Interviewer: What is the target?

Designer: A SiaC family regulatory phosphoprotein domain-containing protein from the Bacteroidota/Chlorobiota group, possibly just one domain of it.

Interviewer: Here is its sequence: MPPTRNSPEILMTPDGIIKIRGRSIHENVLDFFEPVENWIDEYIEVPADITCVDINLEYFNSASARTIIHILQKIIHVQLKNKKFIFNWYYEEGDEDILERGEYFAAVLDVPFNFIKIS

And here is the starting minibinder, 72 residues long: QERREDDADDEIFRLFLRLARAVRENPDGPEARALLSALRFLLDLWVNGEETPEVILARARSIFRRFRRSNQ

In silico complex, binder last:
Amino acid sequence: MPPTRNSPEILMTPDGIIKIRGRSIHENVLDFFEPVENWIDEYIEVPADITCVDINLEYFNSASARTIIHILQKIIHVQLKNKKFIFNWYYEEGDEDILERGEYFAAVLDVPFNFIKIS
Amino acid sequence: QERREDDADDEIFRLFLRLARAVRENPDGPEARALLSALRFLLDLWVNGEETPEVILARARSIFRRFRRSNQ
């Protein structure tokens, strides 16, 4: 996925490494993330033993929040194949808003996140 | 209409954040578990596009009023 200044850099591999990094303030966020969601739909049919998702977003809007939650819900389904997931939520030191959003996502999804501070 | 779609997502997200905060502030009661279950159900509808934003908002507001009433 080629990044722009308003859309994140995305890495997705069949061996279970998924990274979303940058800023997600795209006006057409659903179009941007549709290929990502389609790839994930196929991935979770035959997932790696451990799927590790790194969310490292400096900014994201409400439409991006909706899409990010949807992506994480899909990844949780690797448990249906007796596989595991790890969610790493990155936040800048002092950015209480990004940290709080990660805490809310974890609570709503009812799964643990690792919260990783960046200095 | 375009503006309304963006505004609805913003309002839904803000309301979800408020509901999640309310649960964290009073986590120990059966009302907190019911609220969290309802929030998860509405989140699923919102994320998957299975309901209109207006219906989601109405249901979320109703749940929030009932939660506040139960804790008063």
């Amino acid at each position: 996925m080629p990044p722009t200044r308003n859309s994140p850099e995305i890495l997705m591999t069949p061996d279970g490494i998924i990274k979303i990094r940058g800023r997600s303030i795209h006006e057409n966020v659903l179009d941007f993330f549709e290929p990502v969601e389609n790839w994930i739909d196929e991935y979770i049919e035959v997932p790696a033993d451990i799927t590790c998702v790194d969310i490292n977003l400096e900014y994201f809007n409400s439409a991006s929040a909706r899409t990010i939650i949807h992506i994480l819900q899909k990844i949780i389904h690797v448990q249906l194949k007796n596989k595991k997931f790890i969610f790493n939520w990155y936040y800048e030191e002092g950015d209480e808003d990004i940290l709080e959003r990660g805490e809310y996502f974890a609570a709503v999804l009812d799964v643990p996140f690792n919260f990783i501070k960046i200095s | 209409q375009e503006r309304r779609e963006d505004d609805a997502d913003d309002e839904i997200f803000r309301l979800f954040l408020r509901l999640a905060r309310a649960v964290r502030e009073n986590p120990d009661g059966p009302e907190a578990r019911a609220l969290l279950s309802a929030l998860r159900f509405l989140l699923d509808l919102w994320v998957n596009g299975e309901e209109t934003p207006e219906v989601i908002l109405a249901r979320a507001r109703s749940i929030f009023r009932r939660f506040r009433r139960s804790n008063q």

Where do they meet?

Designer: The binder's first two helices lie against a mostly helical target surface, spanning S62 to Q73 and E100 to D110. All structures and outcomes here are computed, with no experiment to confirm them. Each step mutates the template, the best binder so far, and the contact partners I name belong to the target.

Interviewer: The first step is L17→Y, D44→Q and W46→D. L17 rests on target Y104, D44 grazes Q73, and W46 lies against R66, hydrogen bonding to it through the backbone. How does predicted affinity respond?

Designer: It decreases, and no reliable pose emerges. Losing tryptophan's broad surface may matter, but the mutations can't be separated.

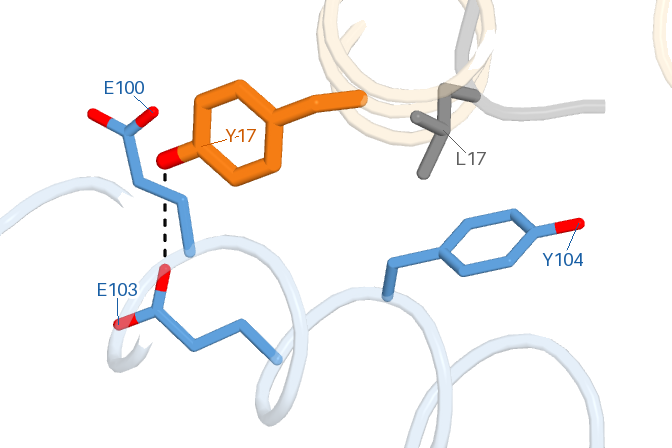
L17→Y near target E100, E103 and Y104, with the old side chain gray, the new one orange and target residues blue. These views use one predicted model apiece and draw its polar contacts as dashes; the text goes by what most predictions agree on, which may be fewer bonds.

Interviewer: Next come D10→E, F16→L and L17→V. D10 hydrogen bonds to target S62, F16 has no steady partner, and L17 touches Y104. Would the modelled grip be firmer?

Designer: No, about as firm, so the template stays. The pose shifts: E10 keeps S62 and adds a salt bridge to R101, V17 meets Y104 and V108, and L16 brushes V108. Binder F13 trades S62, A65 and R101 for I69 and Y104, so gains and losses may cancel.

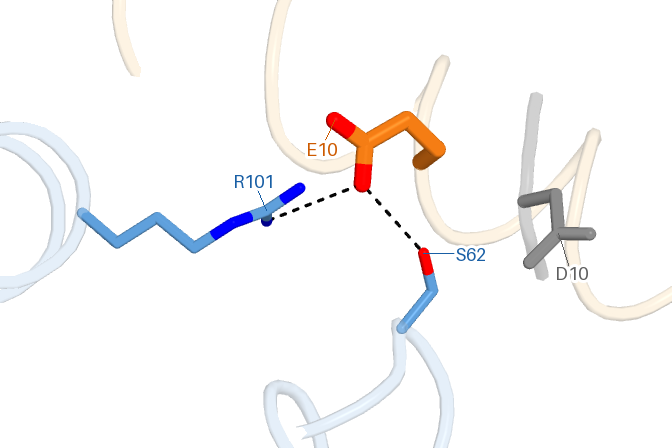
D10→E with target S62 and R101.

Interviewer: Take L17→I, L39→F and D44→E. The originals touch target Y104, V108 and, faintly, Q73, respectively. Is the predicted effect positive, negative or null?

Designer: Negative. The complex is too uncertain for contacts to explain why, though phenylalanine might crowd V108.

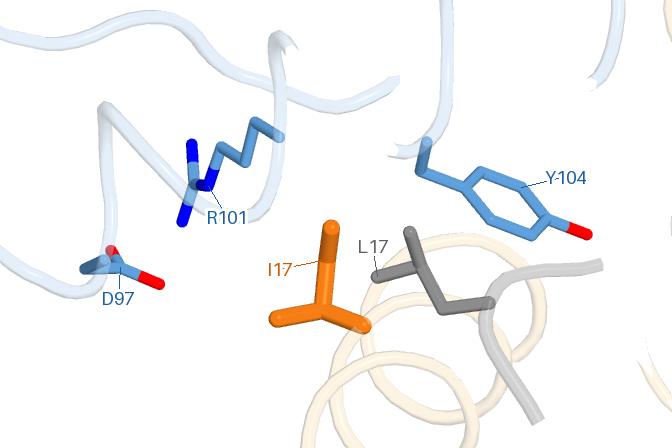
L17→I with target D97, R101 and Y104.

Interviewer: Now D9→S, D10→E and L43→N. D9 skims target S62, A63 and R66, D10 hydrogen bonds to S62, and L43 sits against I69 and V108. Does predicted binding rise?

Designer: Yes, greatly, and this becomes the template. N43 hydrogen bonds to Y104 while still touching V108. E10 adds packing and a hydrogen bond to S62's backbone, and S9 only grazes S62. Binder F13 and F16 also settle onto Y104. A small amide plausibly suits tyrosine's polar group, and glutamate reaches further than aspartate, but none earns sole credit: D10→E was also in the earlier, neutral step.

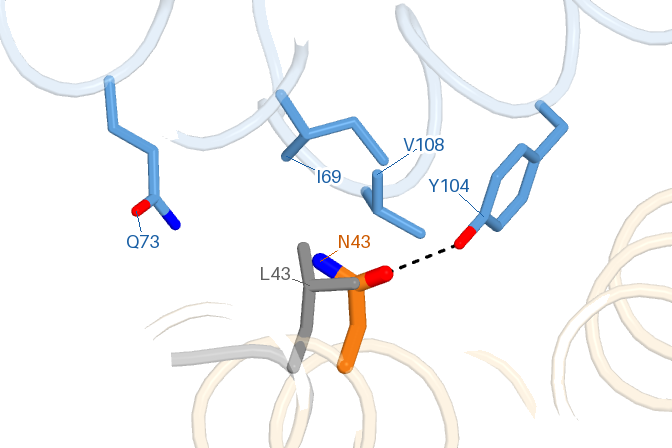
L43→N with target I69, Q73, Y104 and V108.

Interviewer: I can only afford improvements. Does N43→I with D44→L and W46→N qualify? In this template N43 hydrogen bonds to target Y104, D44 to Q73, and W46 lies on R66.

Designer: It doesn't; predicted binding drops sharply, with no dependable pose. Isoleucine and leucine can't make those side-chain hydrogen bonds, and asparagine covers far less than tryptophan.

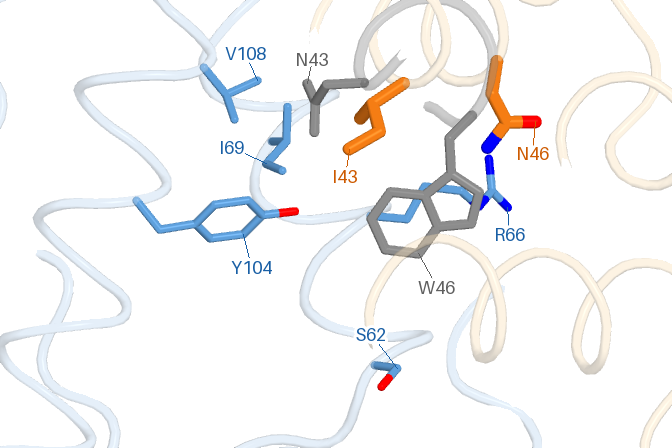
W46→N and N43→I with target S62, R66, I69, Y104 and V108.

Interviewer: I need to at least match the template. Do F13→V, R21→P and R24→L clear that bar? F13 nestles among target S62, A65, R101 and Y104, R21 pairs with E100, and R24 with E100 and E103.

Designer: No, the prediction falls far short, and the placement is uncertain. The charges facing those glutamates vanish, proline probably disrupts the first helix, and valine may be too short.

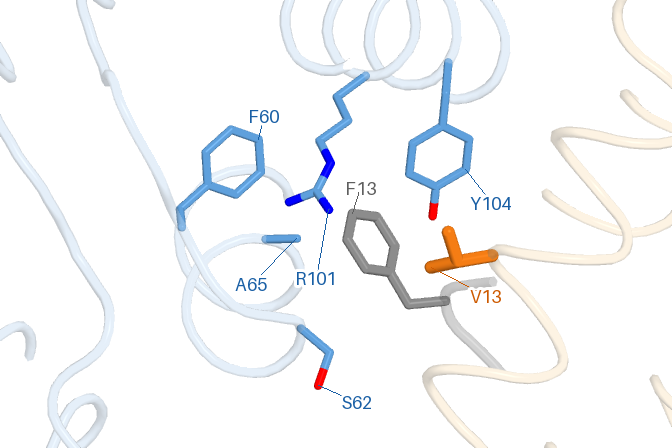
F13→V, laid onto the template's pose, with target F60, S62, A65, R101 and Y104.

Interviewer: Evaluate E10→Q, N43→Y and G49→A. E10 hydrogen bonds to target S62, N43 to Y104, and G49, in a loop, skims R66.

Designer: Predicted affinity decreases steeply, and no pose is convincing. Tyrosine may be too bulky beside Y104, and glutamine lacks the charge that can strengthen a hydrogen bond.

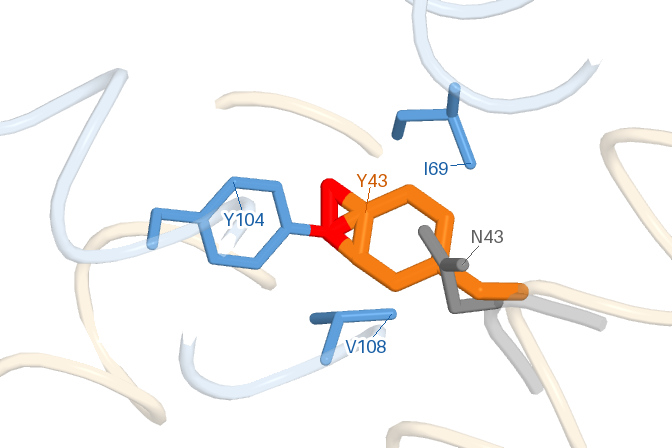
N43→Y with target I69, Y104 and V108.

Interviewer: Would F16→N, R40→L and N48→S give a firmer modelled hold? F16 leans on target Y104, and N48 grazes H70 and Q73. R40 touches V108, hydrogen bonds to A107's backbone and forms a salt bridge with D110.

Designer: No, a much weaker one. N16 gains a hydrogen bond to Y104, but L40 keeps only V108, and S48 has no steady partner. Losing arginine's polar links is a likely cost, since leucine can replace only its packing.

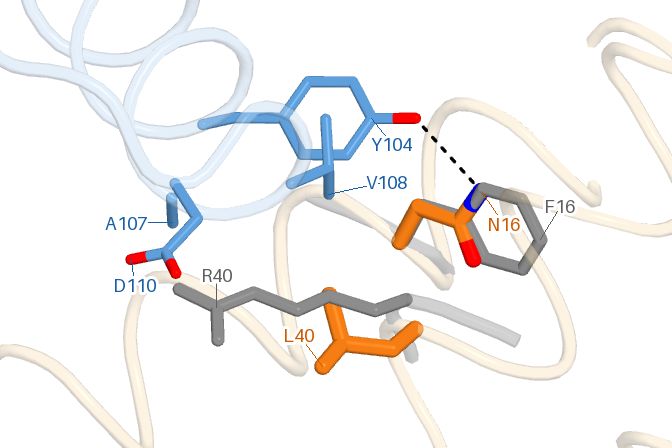
R40→L and F16→N with target Y104, A107, V108 and D110.

Interviewer: F16 and A20 both touch target Y104, and R24 pairs with E100 and E103. Is the computed effect of F16→G, A20→E and R24→P positive, negative or null?

Designer: Strongly negative. E20 still touches Y104, but G16 hardly does, P24 loses the glutamates, and binder N43 loses its hydrogen bond to Y104. Glycine and proline probably destabilize the helix too.

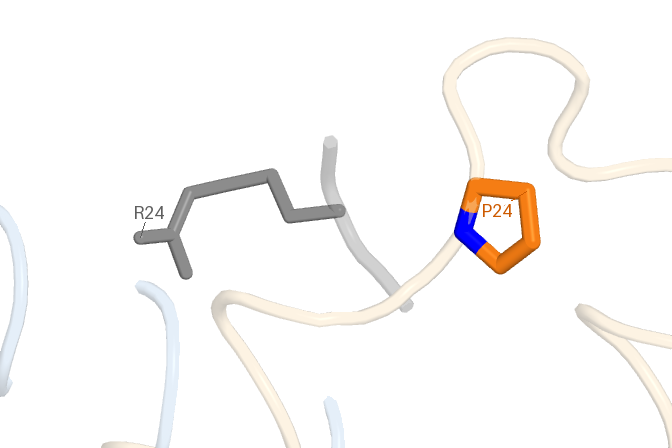
R24→P, with the template laid onto the new pose and no target residue near enough to draw.

Interviewer: Consider L36→Y, R40→F and W46→Y. L36 brushes target A107, R40 engages A107, V108 and D110, and W46 covers R66. Does predicted binding go up?

Designer: No, it falls a long way, leaving no trustworthy pose. Phenylalanine, like leucine before it, can't pair with D110, though the tyrosines may contribute.

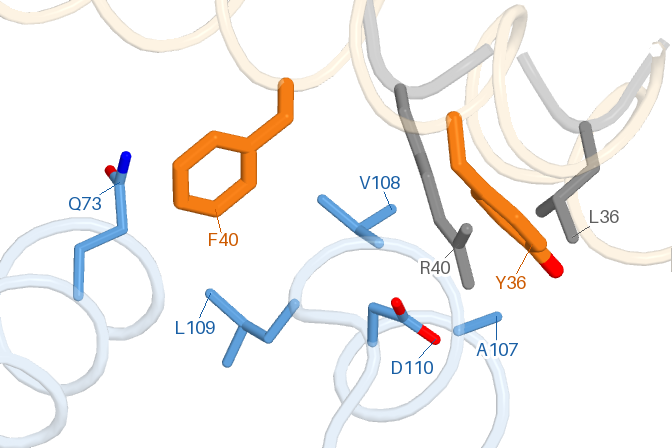
R40→F and L36→Y with target Q73, A107, V108, L109 and D110.

Interviewer: Do E10→R, L36→Q and N43→I earn a place in my budget? E10 holds target S62, L36 skims A107, and N43 meets Y104 and V108.

Designer: They don't; expected binding plunges and the pose is unresolved. Isoleucine again removes the amide, and arginine may be unwelcome near the target's positive R101.

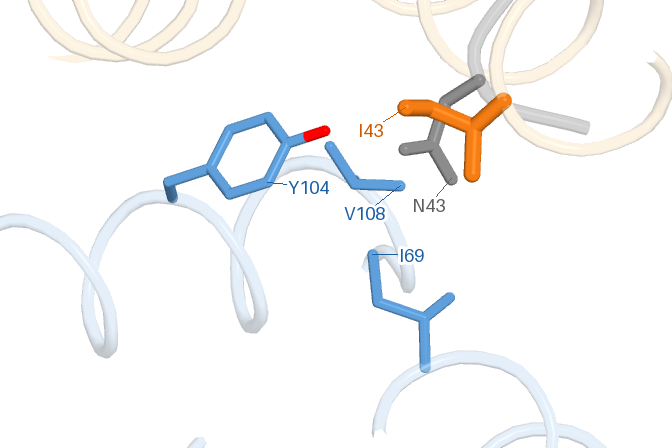
N43→I with target I69, Y104 and V108.

Interviewer: R21 pairs with target E100, N43 hydrogen bonds to Y104, and D44 to Q73. Do R21→Y, N43→K and D44→R at least equal the template?

Designer: No, they're predicted to fall well below it, without a credible pose. Tyrosine gives up the salt bridge, and lysine may dislike the oily surroundings of V108.

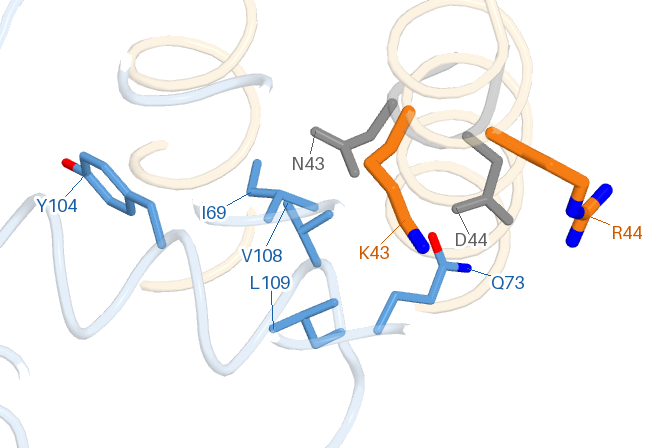
N43→K and D44→R with target I69, Q73, Y104, V108 and L109.

Interviewer: Assess L36→Y, N43→M and V47→Q. L36 grazes target A107, N43 meets Y104 and V108, and V47 tucks against R66, I69 and H70.

Designer: Predicted affinity decreases heavily, and the binder finds no settled position. Methionine removes the amide, while glutamine may suit the surface around I69 less well than compact, nonpolar valine.

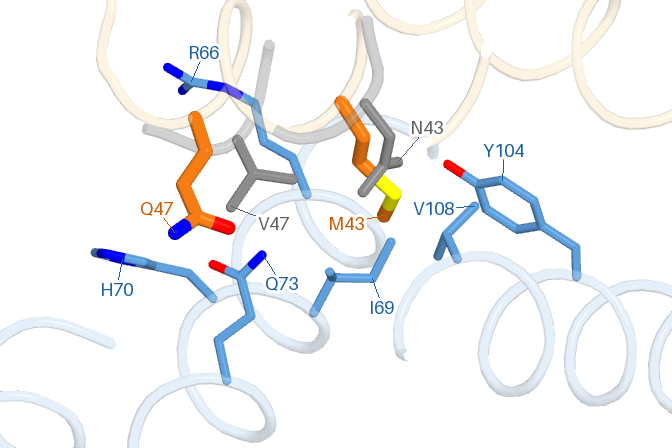
V47→Q and N43→M, laid onto the template's pose, with target R66, I69, H70, Q73, Y104 and V108.

Interviewer: Would E10→S, F16→M and N43→M hold more tightly in the prediction? E10 hydrogen bonds to target S62, F16 rests on Y104, and N43 hydrogen bonds to Y104.

Designer: No, far less tightly. S10 still hydrogen bonds to S62 and M16 still touches Y104. M43 lies against I69 and V108, as the starting leucine did, without the bond to Y104. That hints that nonpolar packing is a poor substitute here.

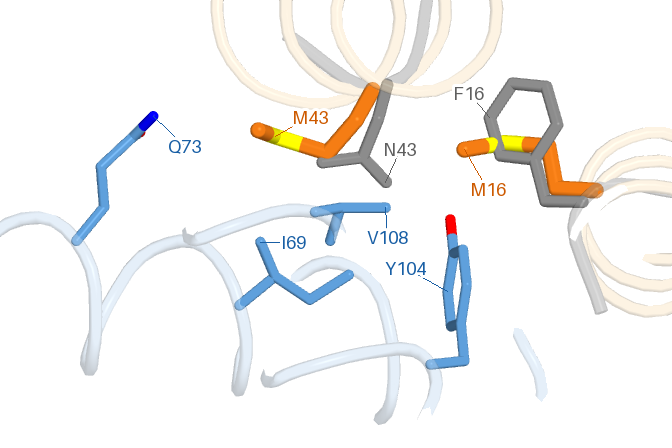
N43→M and F16→M with target I69, Q73, Y104 and V108.

Interviewer: Then S9→P, E10→Q and N43→Q. S9 brushes target S62, E10 hydrogen bonds to it, and N43 meets Y104 and V108. Is the modelled effect positive, negative or null?

Designer: Negative, by a wide margin. P9 and Q10 only graze S62, and Q43 moves to I69. Glutamine keeps the amide but is longer, so reach probably matters at 43. Proline may also distort the helix.

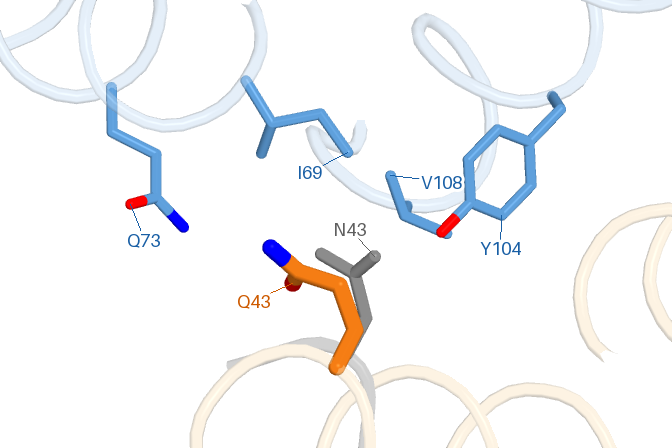
N43→Q with target I69, Q73, Y104 and V108.

Interviewer: Next are F13→L, L17→V and R21→K. F13 sits among target S62, A65, R101 and Y104, L17 touches R101 and Y104, and R21 pairs with E100. Does computed binding rise?

Designer: Yes, it rises, making this the template. L13 keeps the same partners, V17 adds E100, and K21 packs against E100 while preserving the salt bridge. Binder N43 now also presses against Y104, though R24 loses its bridge to E100. Smaller side chains of similar character may seat the helix better, but none is tested alone.

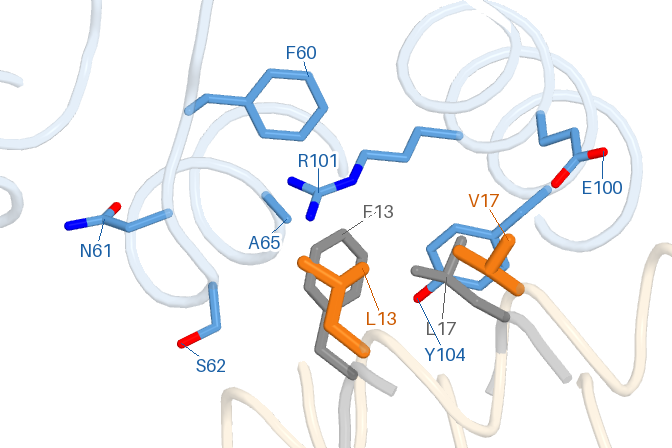
F13→L and L17→V with target F60, N61, S62, A65, E100, R101 and Y104.

Interviewer: Do F16→L, A32→G and I63→S qualify as an improvement? F16 touches target Y104, while A32, in the second helix, and I63, in the third, have no steady target partner.

Designer: They don't; predicted binding goes down. L16 still meets Y104 and the other two stay off the interface, but binder K21 and R40 lose packing against E100 and V108. The aromatic ring may fit better, or a polar residue at 63 may loosen the binder's fold.

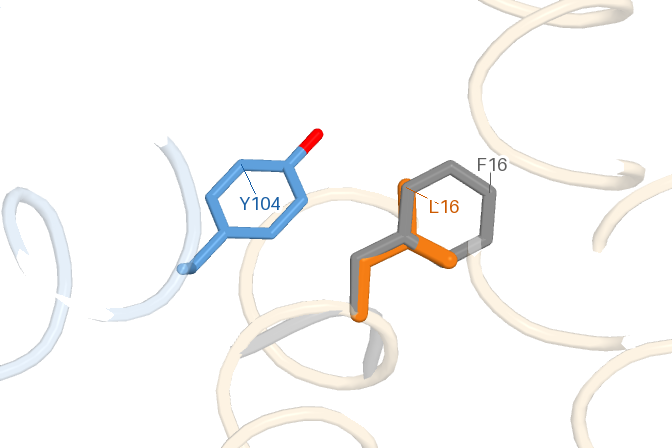
F16→L with target Y104.

Interviewer: Binder A32, R68 and S70 have no lasting contact with the target. Do A32→G, R68→E and S70→A keep up with the template?

Designer: Yes, they about match it in the prediction, and the template stays. The new residues also lie off the interface, and binder K21 just loses its packing on E100. So A32→G seems an unlikely cause of the previous decline.

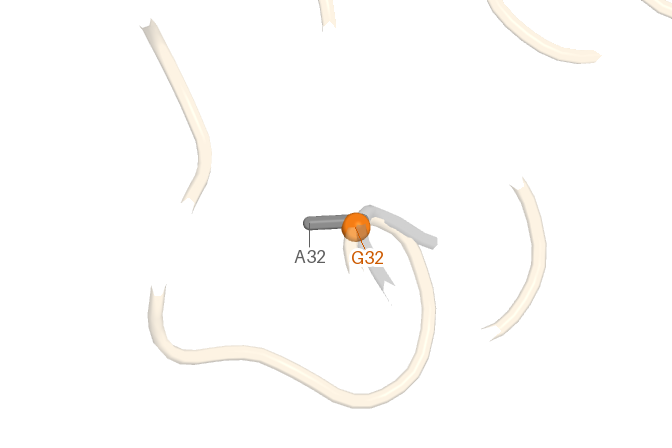
A32→G, with no target residue near enough to draw.

Interviewer: Evaluate D6→I, F16→L and I63→S. D6 skims target S62, F16 rests on Y104, and I63 has no steady target contact.

Designer: Predicted affinity decreases. I6 still only skims S62, L16 touches Y104, and S63 stays away. Binder S9 gains a hydrogen bond to S62, but R40 again loses V108. The recurring F16→L and I63→S pair is suspect, though I can't split it, and F16→L appeared in an earlier, neutral step.

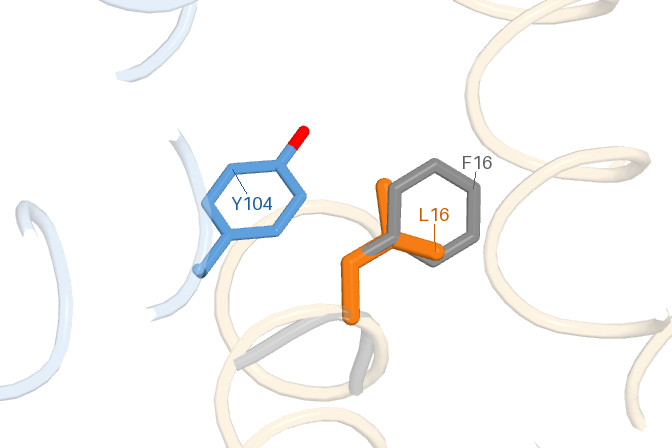
F16→L with target Y104.

Interviewer: Which design is best overall?

Designer: The one carrying D9→S, D10→E, F13→L, L17→V, R21→K and L43→N. It has a confident modelled interface and is predicted to bind far better than the start: QERREDDASEEILRLFVRLAKAVRENPDGPEARALLSALRFLNDLWVNGEETPEVILARARSIFRRFRRSNQ

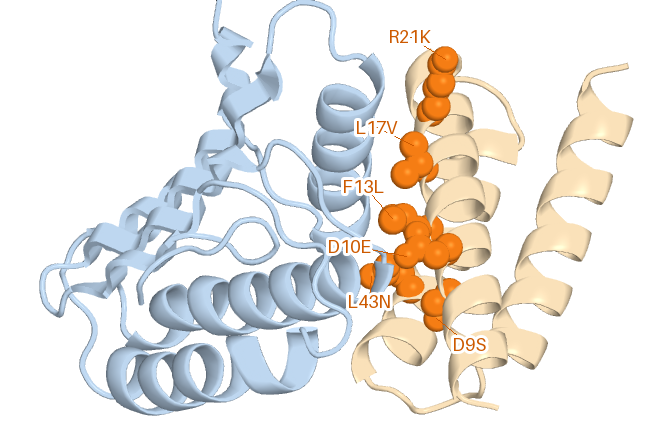
The final complex, with the target pale blue, the binder pale orange and side chains that differ from the start as orange spheres.

Interviewer: So what does this target want from a binder?

Designer: The predictions favor surrounding target Y104 with nonpolar side chains, binder L13, F16, V17 and A20, plus a short amide, N43, to hydrogen bond to it. They favor glutamate at binder position 10 for target S62, and positive charges at 21, 24 and 40 for target E100, E103 and D110. Binder L39 covers target V108, the broad W46 covers R66, and V47 meets I69 and H70.

They disfavor longer or nonpolar replacements at 43, removing those charges, shrinking W46, putting proline or glycine in the first helix's binding face, and combining F16→L with I63→S. Because the mutations come in groups, each single-position preference remains an inference.